Biochemist: The target is ribosomal protein L7Ae/L30e/S12e/Gadd45 from Eubacteriales: MLYDLENTIQIVGTKQTIKHLEKGDAKVVFVAKDADDRVTGQVVELAKAKNVQVEFVDTMKELGEKCNIEVKTAVAAIIA

The starting antibody Fv, numbered sequentially along each chain, is: VH: EVQLQQPGPVLVKPGPSVKISCKASGFDITDHLMHWVKQSHGKSLEWIGLVSEDINLTYYNQQFKGKATLTVDTSSSTAYMDLNSLTSEDSAVYYCTRFGGEYGTFDVWGTGTTVTVSS VL: QIVLTQSPALMAASPGEKVTITCSVSSSDVKGFLHWYQQKSETSPKPWIYGTSNLASGVPVRFSGSGSGTSYSLTISSMEAEDAATYYCQQALRLPLTFGGGTKLEIK

In silico complex, binder last:
């Protein structure tokens, strides 16, 4: 990952990520490549429209582990 | 118009605490991360911390842990910072600011509150 | 924490001169999350340049921002009297958020 999560505040999940993209406080969005692209595509398009960088992570397992959660994670964002 | 209103200058004695308000108008304070910044005379800006009611989060710069307490009252759309155990080193201008906009900027700043701790 | 070092701390420029203010970032690339604020006497800081190179609303086009990695700059192509202010850089990549020490720009 080009962006590490050390000393950052994250939110996790598609719904929360869209909310923070719309609010304007999402700095970087992470999207798992093995997630359903019909759902993640909405996040990618919104991030592009908001000029927010998107980093793709190989698997939902890897993204979950990077966020220190024990579940597979399709989408996450840095917000602070 | 979007505004963050803070009280005017305060003069306080060393030892007790002061609570500084930050009244939001023109937006819903619960939708934003609210940050606080200290500016000492002749020094750069120092980040104190943030509070967000929406995600139930308060995060402090290590330098201000135990010194500052950040809260939000959603019913009055007001953020608060409580500074305890005041010393002359706490004399400064304190700003609340809204975190938002593209790339995560401080896009709205409060009017600033000058705190002077007398000896 | 990420330390931002601004240079110079104080400078003066005549009307029409090109001004360049720099912000050096200590240990790591801030990935373009580098912002500039303008502050005039007795007022709150104002967003000025965000995301390295984007002008905030109302900022004159004579201002520009550039940089990457650990080296960033704010440039005024032609100094105007109204540009006299203190300018702060700020990184927004990692907590604690940090500011440069400021550059006070005066008109000659």

Structural biologist: All structures and outcomes here are computed rather than measured, so real binding may differ.

Biochemist: With H: and L: marking the binder's heavy and light chains, and target residues unprefixed, does H:G101R enhance binding?

Structural biologist: No, it reduces predicted binding. This CDR-H3 glycine only grazes G24, and with arginine the binder cannot be placed reliably. The loop may need glycine's small size or flexibility.

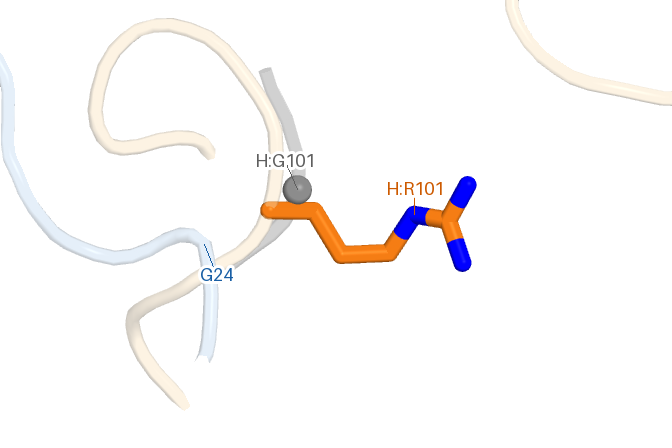
H:G101R near G24, with the old residue gray, the new one orange and the target blue. These views use one predicted model apiece and draw its polar contacts as dashes; only those that persist from model to model count as bonds in the text.

Biochemist: Is H:E102R a favourable swap?

Structural biologist: No, it is predicted to be unfavourable. The CDR-H3 glutamate brushes G24, whereas arginine brushes K50 and N51, and L:R94 gains packing against D4. These contacts don't explain the decline.

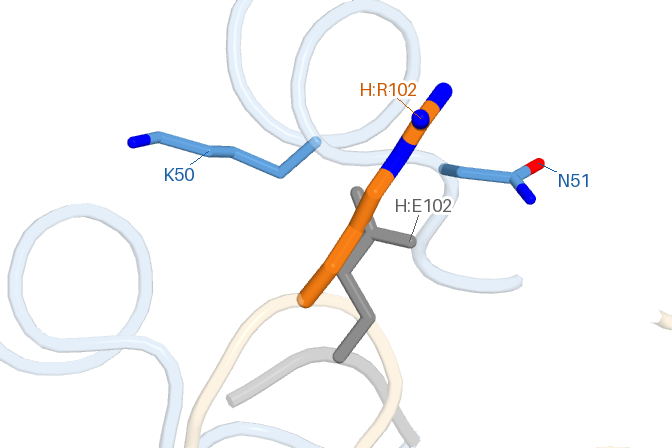
H:E102R with target residues K50 and N51.

Biochemist: H:L33Y, good idea or bad idea?

Structural biologist: Bad idea; modelled binding drops sharply. The CDR-H1 leucine sits just within reach of D25, I79 and A80, and tyrosine leaves the complex without a dependable arrangement. There may be too little room for the ring.

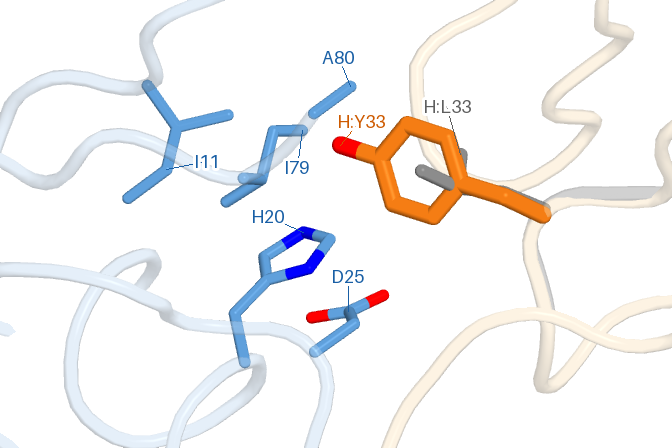
H:L33Y laid onto the earlier pose, with target residues I11, H20, D25, I79 and A80.

Biochemist: Could H:F99Q alter the binder's grip?

Structural biologist: Yes, the predicted grip tightens. In CDR-H3, phenylalanine rests against D25, K27 and A80, while glutamine hydrogen-bonds to the backbone of D25 and I79. An amide probably suits those polar backbone groups better than a hydrophobic ring. H:L33 also settles against D25, although H:D31 loses its backbone hydrogen bond to K23. This becomes the working design.

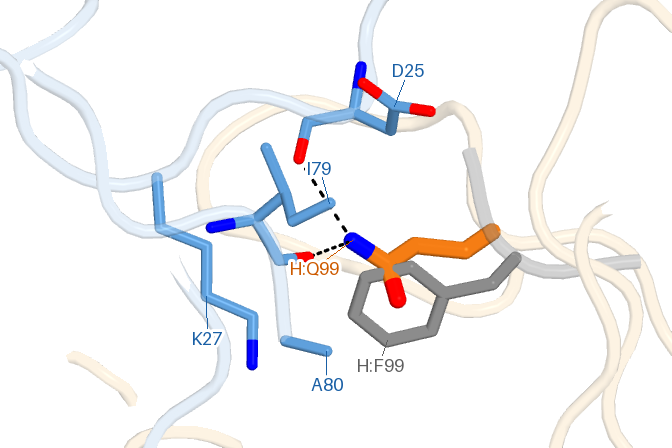
H:F99Q with target residues D25, K27, I79 and A80.

Biochemist: Pick the word for binding with L:F33R: stronger or weaker?

Structural biologist: Much weaker, in the prediction. This CDR-L1 phenylalanine lies against Y3, K27 and V28, and arginine gives no trustworthy placement. It plausibly spoils hydrophobic packing while bringing positive charge close to K27.

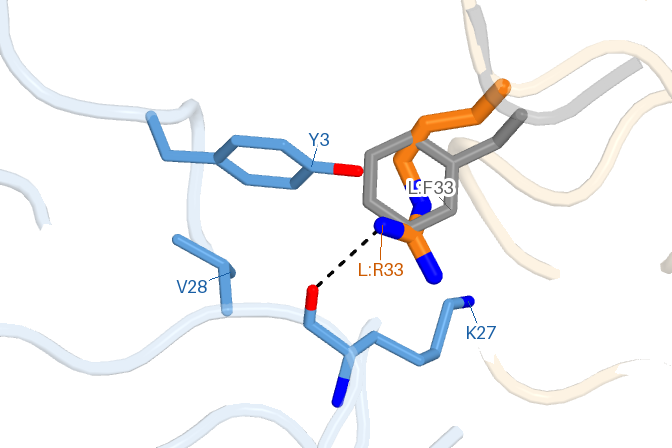
L:F33R with target residues Y3, K27 and V28.

Biochemist: Does H:G104Y improve binding?

Structural biologist: No, computed binding falls. The CDR-H3 glycine hardly reaches K27; tyrosine leans on it and makes a backbone-to-backbone hydrogen bond with G24, while H:I55 meets I11. However, H:L33 leaves D25, and L:K31 and L:R94 lose their hydrogen bonds to the backbone of L2 and D4, respectively. Those losses may outweigh the gains.

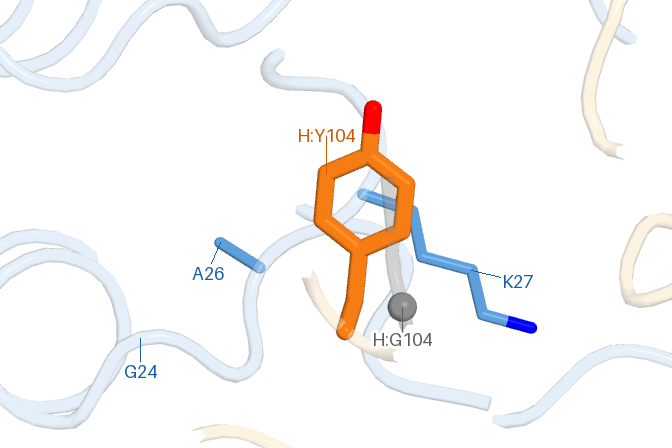
H:G104Y with target residues G24, A26 and K27.

Biochemist: Would you call L:L95F favourable?

Structural biologist: No, it is modelled as strongly unfavourable. The CDR-L3 leucine nestles against N7, I9 and A80. Phenylalanine keeps the backbone hydrogen bond with N7 but exchanges A80 for T8, and the binder shifts. Despite new contacts, including a salt bridge from H:D31 to K19, the H:D54 bridge to K23 and the L:K31 bond to L2 break. The ring seems a poor fit for leucine's space.

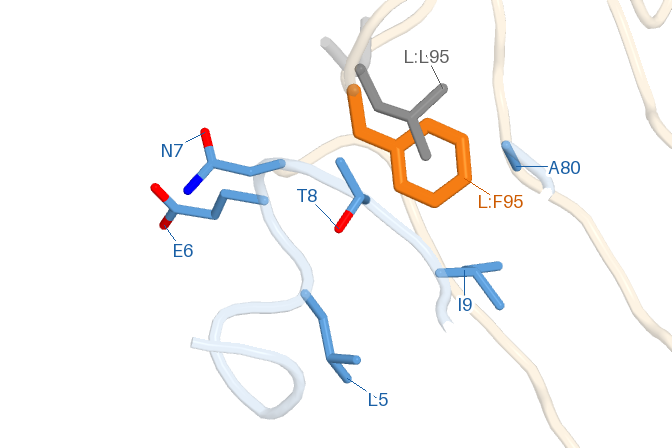
L:L95F with target residues including N7, T8, I9 and A80.

Biochemist: Is H:D31L a good or bad idea?

Structural biologist: Bad; expected affinity drops. The CDR-H1 aspartate only skims K23. With leucine the backbone hydrogen-bonds to K23, but the binder moves: H:L57 and H:Y59 leave I9, and H:L33 goes there from D25. Losing a negative charge near the helical lysines K19 and K23 may be the cost.

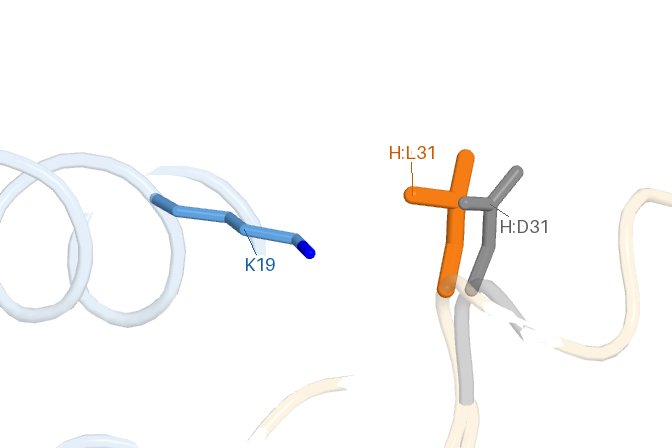
H:D31L near target residue K19, with the old binder laid onto the new pose.

Biochemist: Could H:L50Q change the grip?

Structural biologist: Yes, the predicted grip loosens greatly. This CDR-H2 leucine touches I9 and A80 only lightly, yet with glutamine no convincing complex emerges. A polar amide may be poorly tolerated beside those nonpolar side chains.

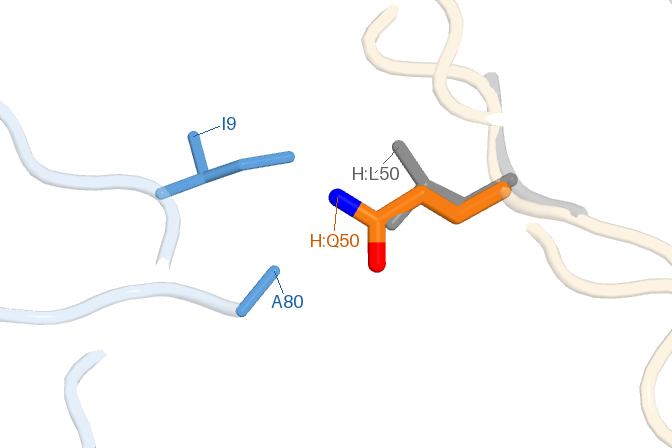
H:L50Q laid onto the earlier pose, with target residues I9 and A80.

Biochemist: Stronger or weaker with L:R94Y?

Structural biologist: Much stronger, as modelled. In CDR-L3, arginine forms a salt bridge with D4, hydrogen-bonds to the backbone of D4 and E6, and contacts N7. Tyrosine keeps the D4 backbone bond and lies across D4, N7 and T8, suggesting that covering this loop matters more than pairing charges. The binder also shifts: H:L33 takes over I9 from H:L57 and H:Y59, H:D31 regains its K23 bond, and H:D54 comes near the like-charged D25. The working design now carries this swap alongside H:F99Q.

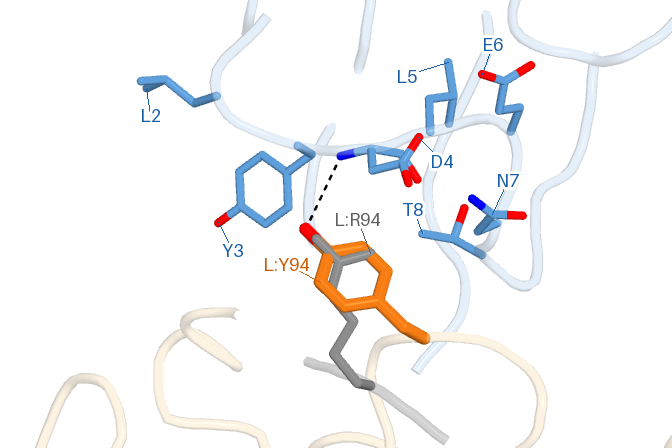
L:R94Y with the target stretch from L2 to T8.

Biochemist: Does L:F33I enhance binding?

Structural biologist: No, it lowers predicted binding. Phenylalanine now spans K27 and A80, whereas isoleucine reaches only K27. The binder repositions, and H:G101 loses a backbone hydrogen bond to K27. Hydrophobicity alone seems insufficient without the ring's broad face.

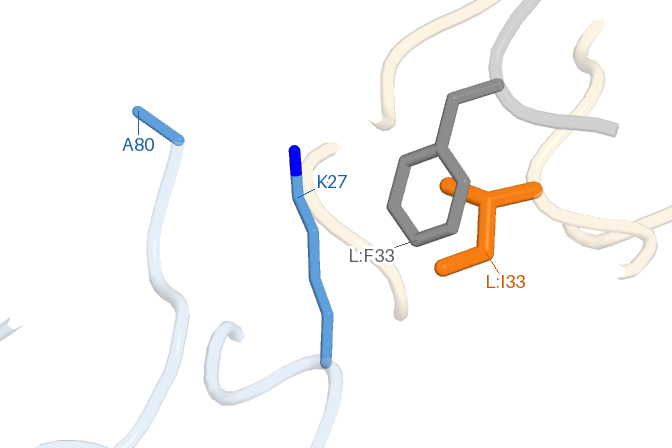
L:F33I with target residues K27 and A80.

Biochemist: Is H:L57A a favourable change?

Structural biologist: No, the prediction is unfavourable. The CDR-H2 leucine grazes I9, alanine makes no lasting contact, and the H:G101 bond to K27 disappears. Leucine may support the interface more than its faint contact suggests.

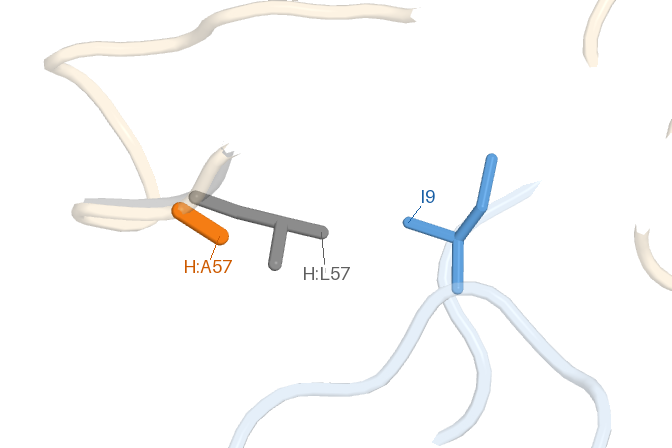
H:L57A with target residue I9.

Biochemist: H:G104I, good idea or bad?

Structural biologist: Bad; computed binding declines. Glycine just brushes A80, while isoleucine presses on K27 and the binder shifts. H:L33 loses I9 and I79, though H:L57 and H:Y59 return to I9. Since tyrosine also does worse here, added bulk probably disturbs how the binder sits.

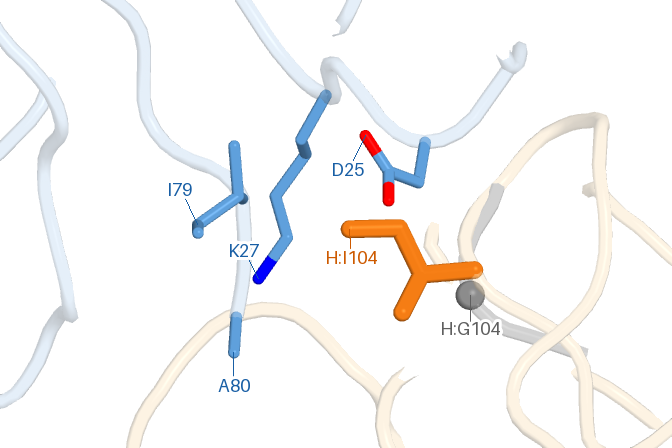
H:G104I with target residues D25, K27, I79 and A80, the old binder laid onto the new pose.

Biochemist: Could H:Y103T affect the grip?

Structural biologist: Yes, the modelled grip tightens. The CDR-H3 tyrosine scarcely meets K27 and A80, and threonine has no consistent target contact. The benefit looks indirect: H:E102 gains a backbone hydrogen bond to K27, and L:L93 settles against I78. A smaller side chain may let nearby residues fit better. The swap joins the working design.

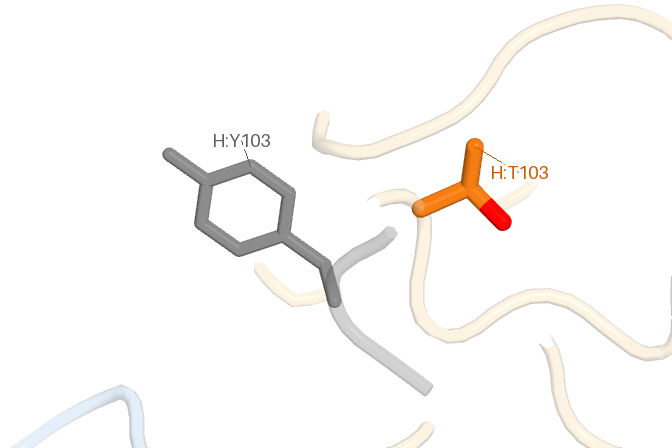
H:Y103T, with the old binder laid onto the new pose and no target residue near enough to draw.

Biochemist: Which word fits L:Y94S, stronger or weaker?

Structural biologist: Far weaker, by prediction. Tyrosine's bond to the D4 backbone and its cover over D4, N7 and T8 give way to a glancing contact with N7. Among other changes, H:I55 leaves H20. Serine has a hydroxyl too, but apparently lacks the reach and surface.

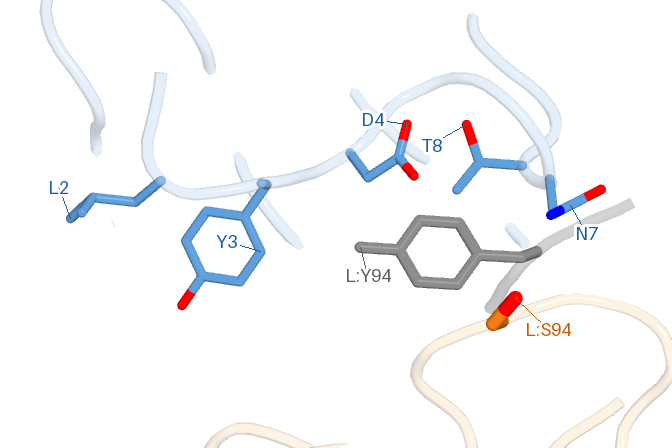
L:Y94S with target residues L2, Y3, D4, N7 and T8.

Biochemist: Does L:K31R enhance binding?

Structural biologist: No, predicted binding is essentially unaltered. At this CDR-L1 position, both residues hydrogen-bond to the L2 backbone and lie against Y3, so either long, basic side chain seems to serve. The working design keeps lysine.

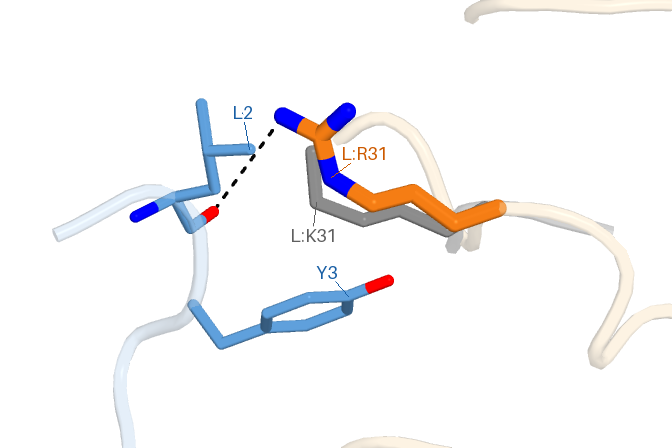
L:K31R with target residues L2 and Y3.

Biochemist: Could you say whether L:Y94I is favourable?

Structural biologist: It is predicted to be very unfavourable. Isoleucine loses the D4 backbone bond and the packing along the loop, retaining only a light touch on N7. The binder shifts, with H:L33 leaving I9 and H:I55 leaving H20. A branched hydrophobic side chain seems no substitute for a long, flat one that can hydrogen-bond.

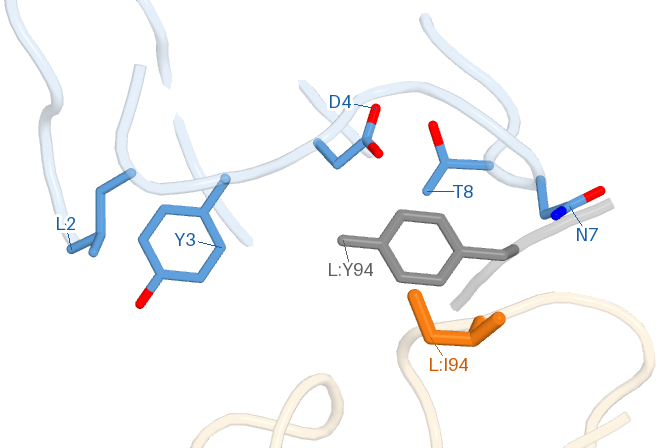
L:Y94I with target residues L2, Y3, D4, N7 and T8.

Biochemist: And L:L95H, good idea or bad?

Structural biologist: Bad; expected binding falls steeply. Histidine preserves the backbone hydrogen bond with N7 but loses leucine's packing against N7, T8 and I9. Again H:L33 leaves I9 and H:I55 leaves H20. Together with phenylalanine, this suggests that leucine's aliphatic shape matters beyond the backbone bond.

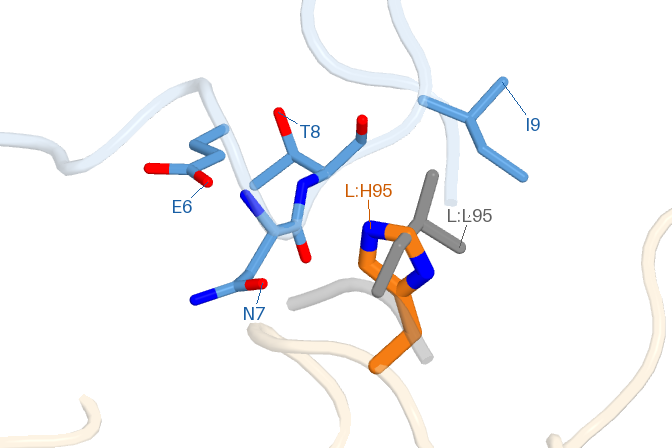
L:L95H with target residues E6, N7, T8 and I9.

Biochemist: Which design comes out best overall?

Structural biologist: The one carrying H:F99Q/H:Y103T/L:R94Y. Its interface is confidently modelled, and it is predicted to bind far better than the starting design.

Its sequence is: VH: EVQLQQPGPVLVKPGPSVKISCKASGFDITDHLMHWVKQSHGKSLEWIGLVSEDINLTYYNQQFKGKATLTVDTSSSTAYMDLNSLTSEDSAVYYCTRQGGETGTFDVWGTGTTVTVSS VL: QIVLTQSPALMAASPGEKVTITCSVSSSDVKGFLHWYQQKSETSPKPWIYGTSNLASGVPVRFSGSGSGTSYSLTISSMEAEDAATYYCQQALYLPLTFGGGTKLEIK

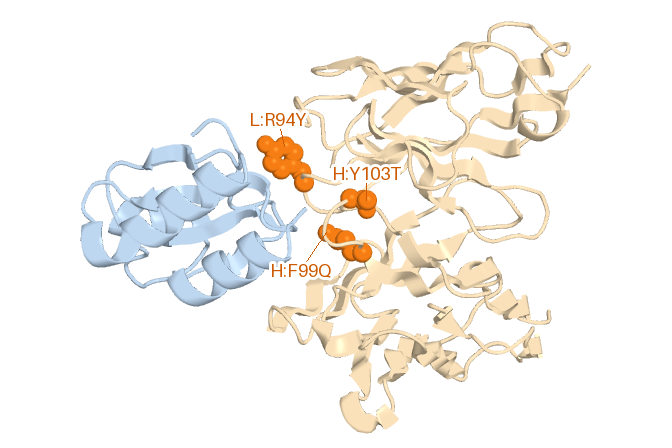
The whole complex, with the target pale blue, the binder pale orange and the H:F99Q/H:Y103T/L:R94Y side chains as orange spheres.

Biochemist: What does this target want from a binder?

Structural biologist: The predictions favour a light chain that covers the target's N-terminal loop and bonds to its backbone. That means tyrosine at L:94 across D4, N7 and T8, leucine at L:95 against N7, T8 and I9, and lysine or arginine at L:31 beside L2 and Y3. The aromatic L:F33 covers K27 and A80, while L:L93 meets Y3 and I78.

In the heavy chain, they favour leucines at H:33, H:50 and H:57 around I9, and aspartate at H:31 near the helix. H:D54 pairs with K19 and K23, and H:I55 rests on I11 and H20, though no swap tests either. CDR-H3 holds K27 through its backbone and does best with glycine at H:101 and H:104, threonine at H:103 and glutamine at H:99, even though that glutamine's hydrogen bonds are not evident in the best design.

The predictions argue against arginine at H:101, H:102 or L:33, rings at H:33 or L:95, bulk at H:104, a polar amide at H:50, trimming H:L57, and giving up the ring at L:33 or L:94.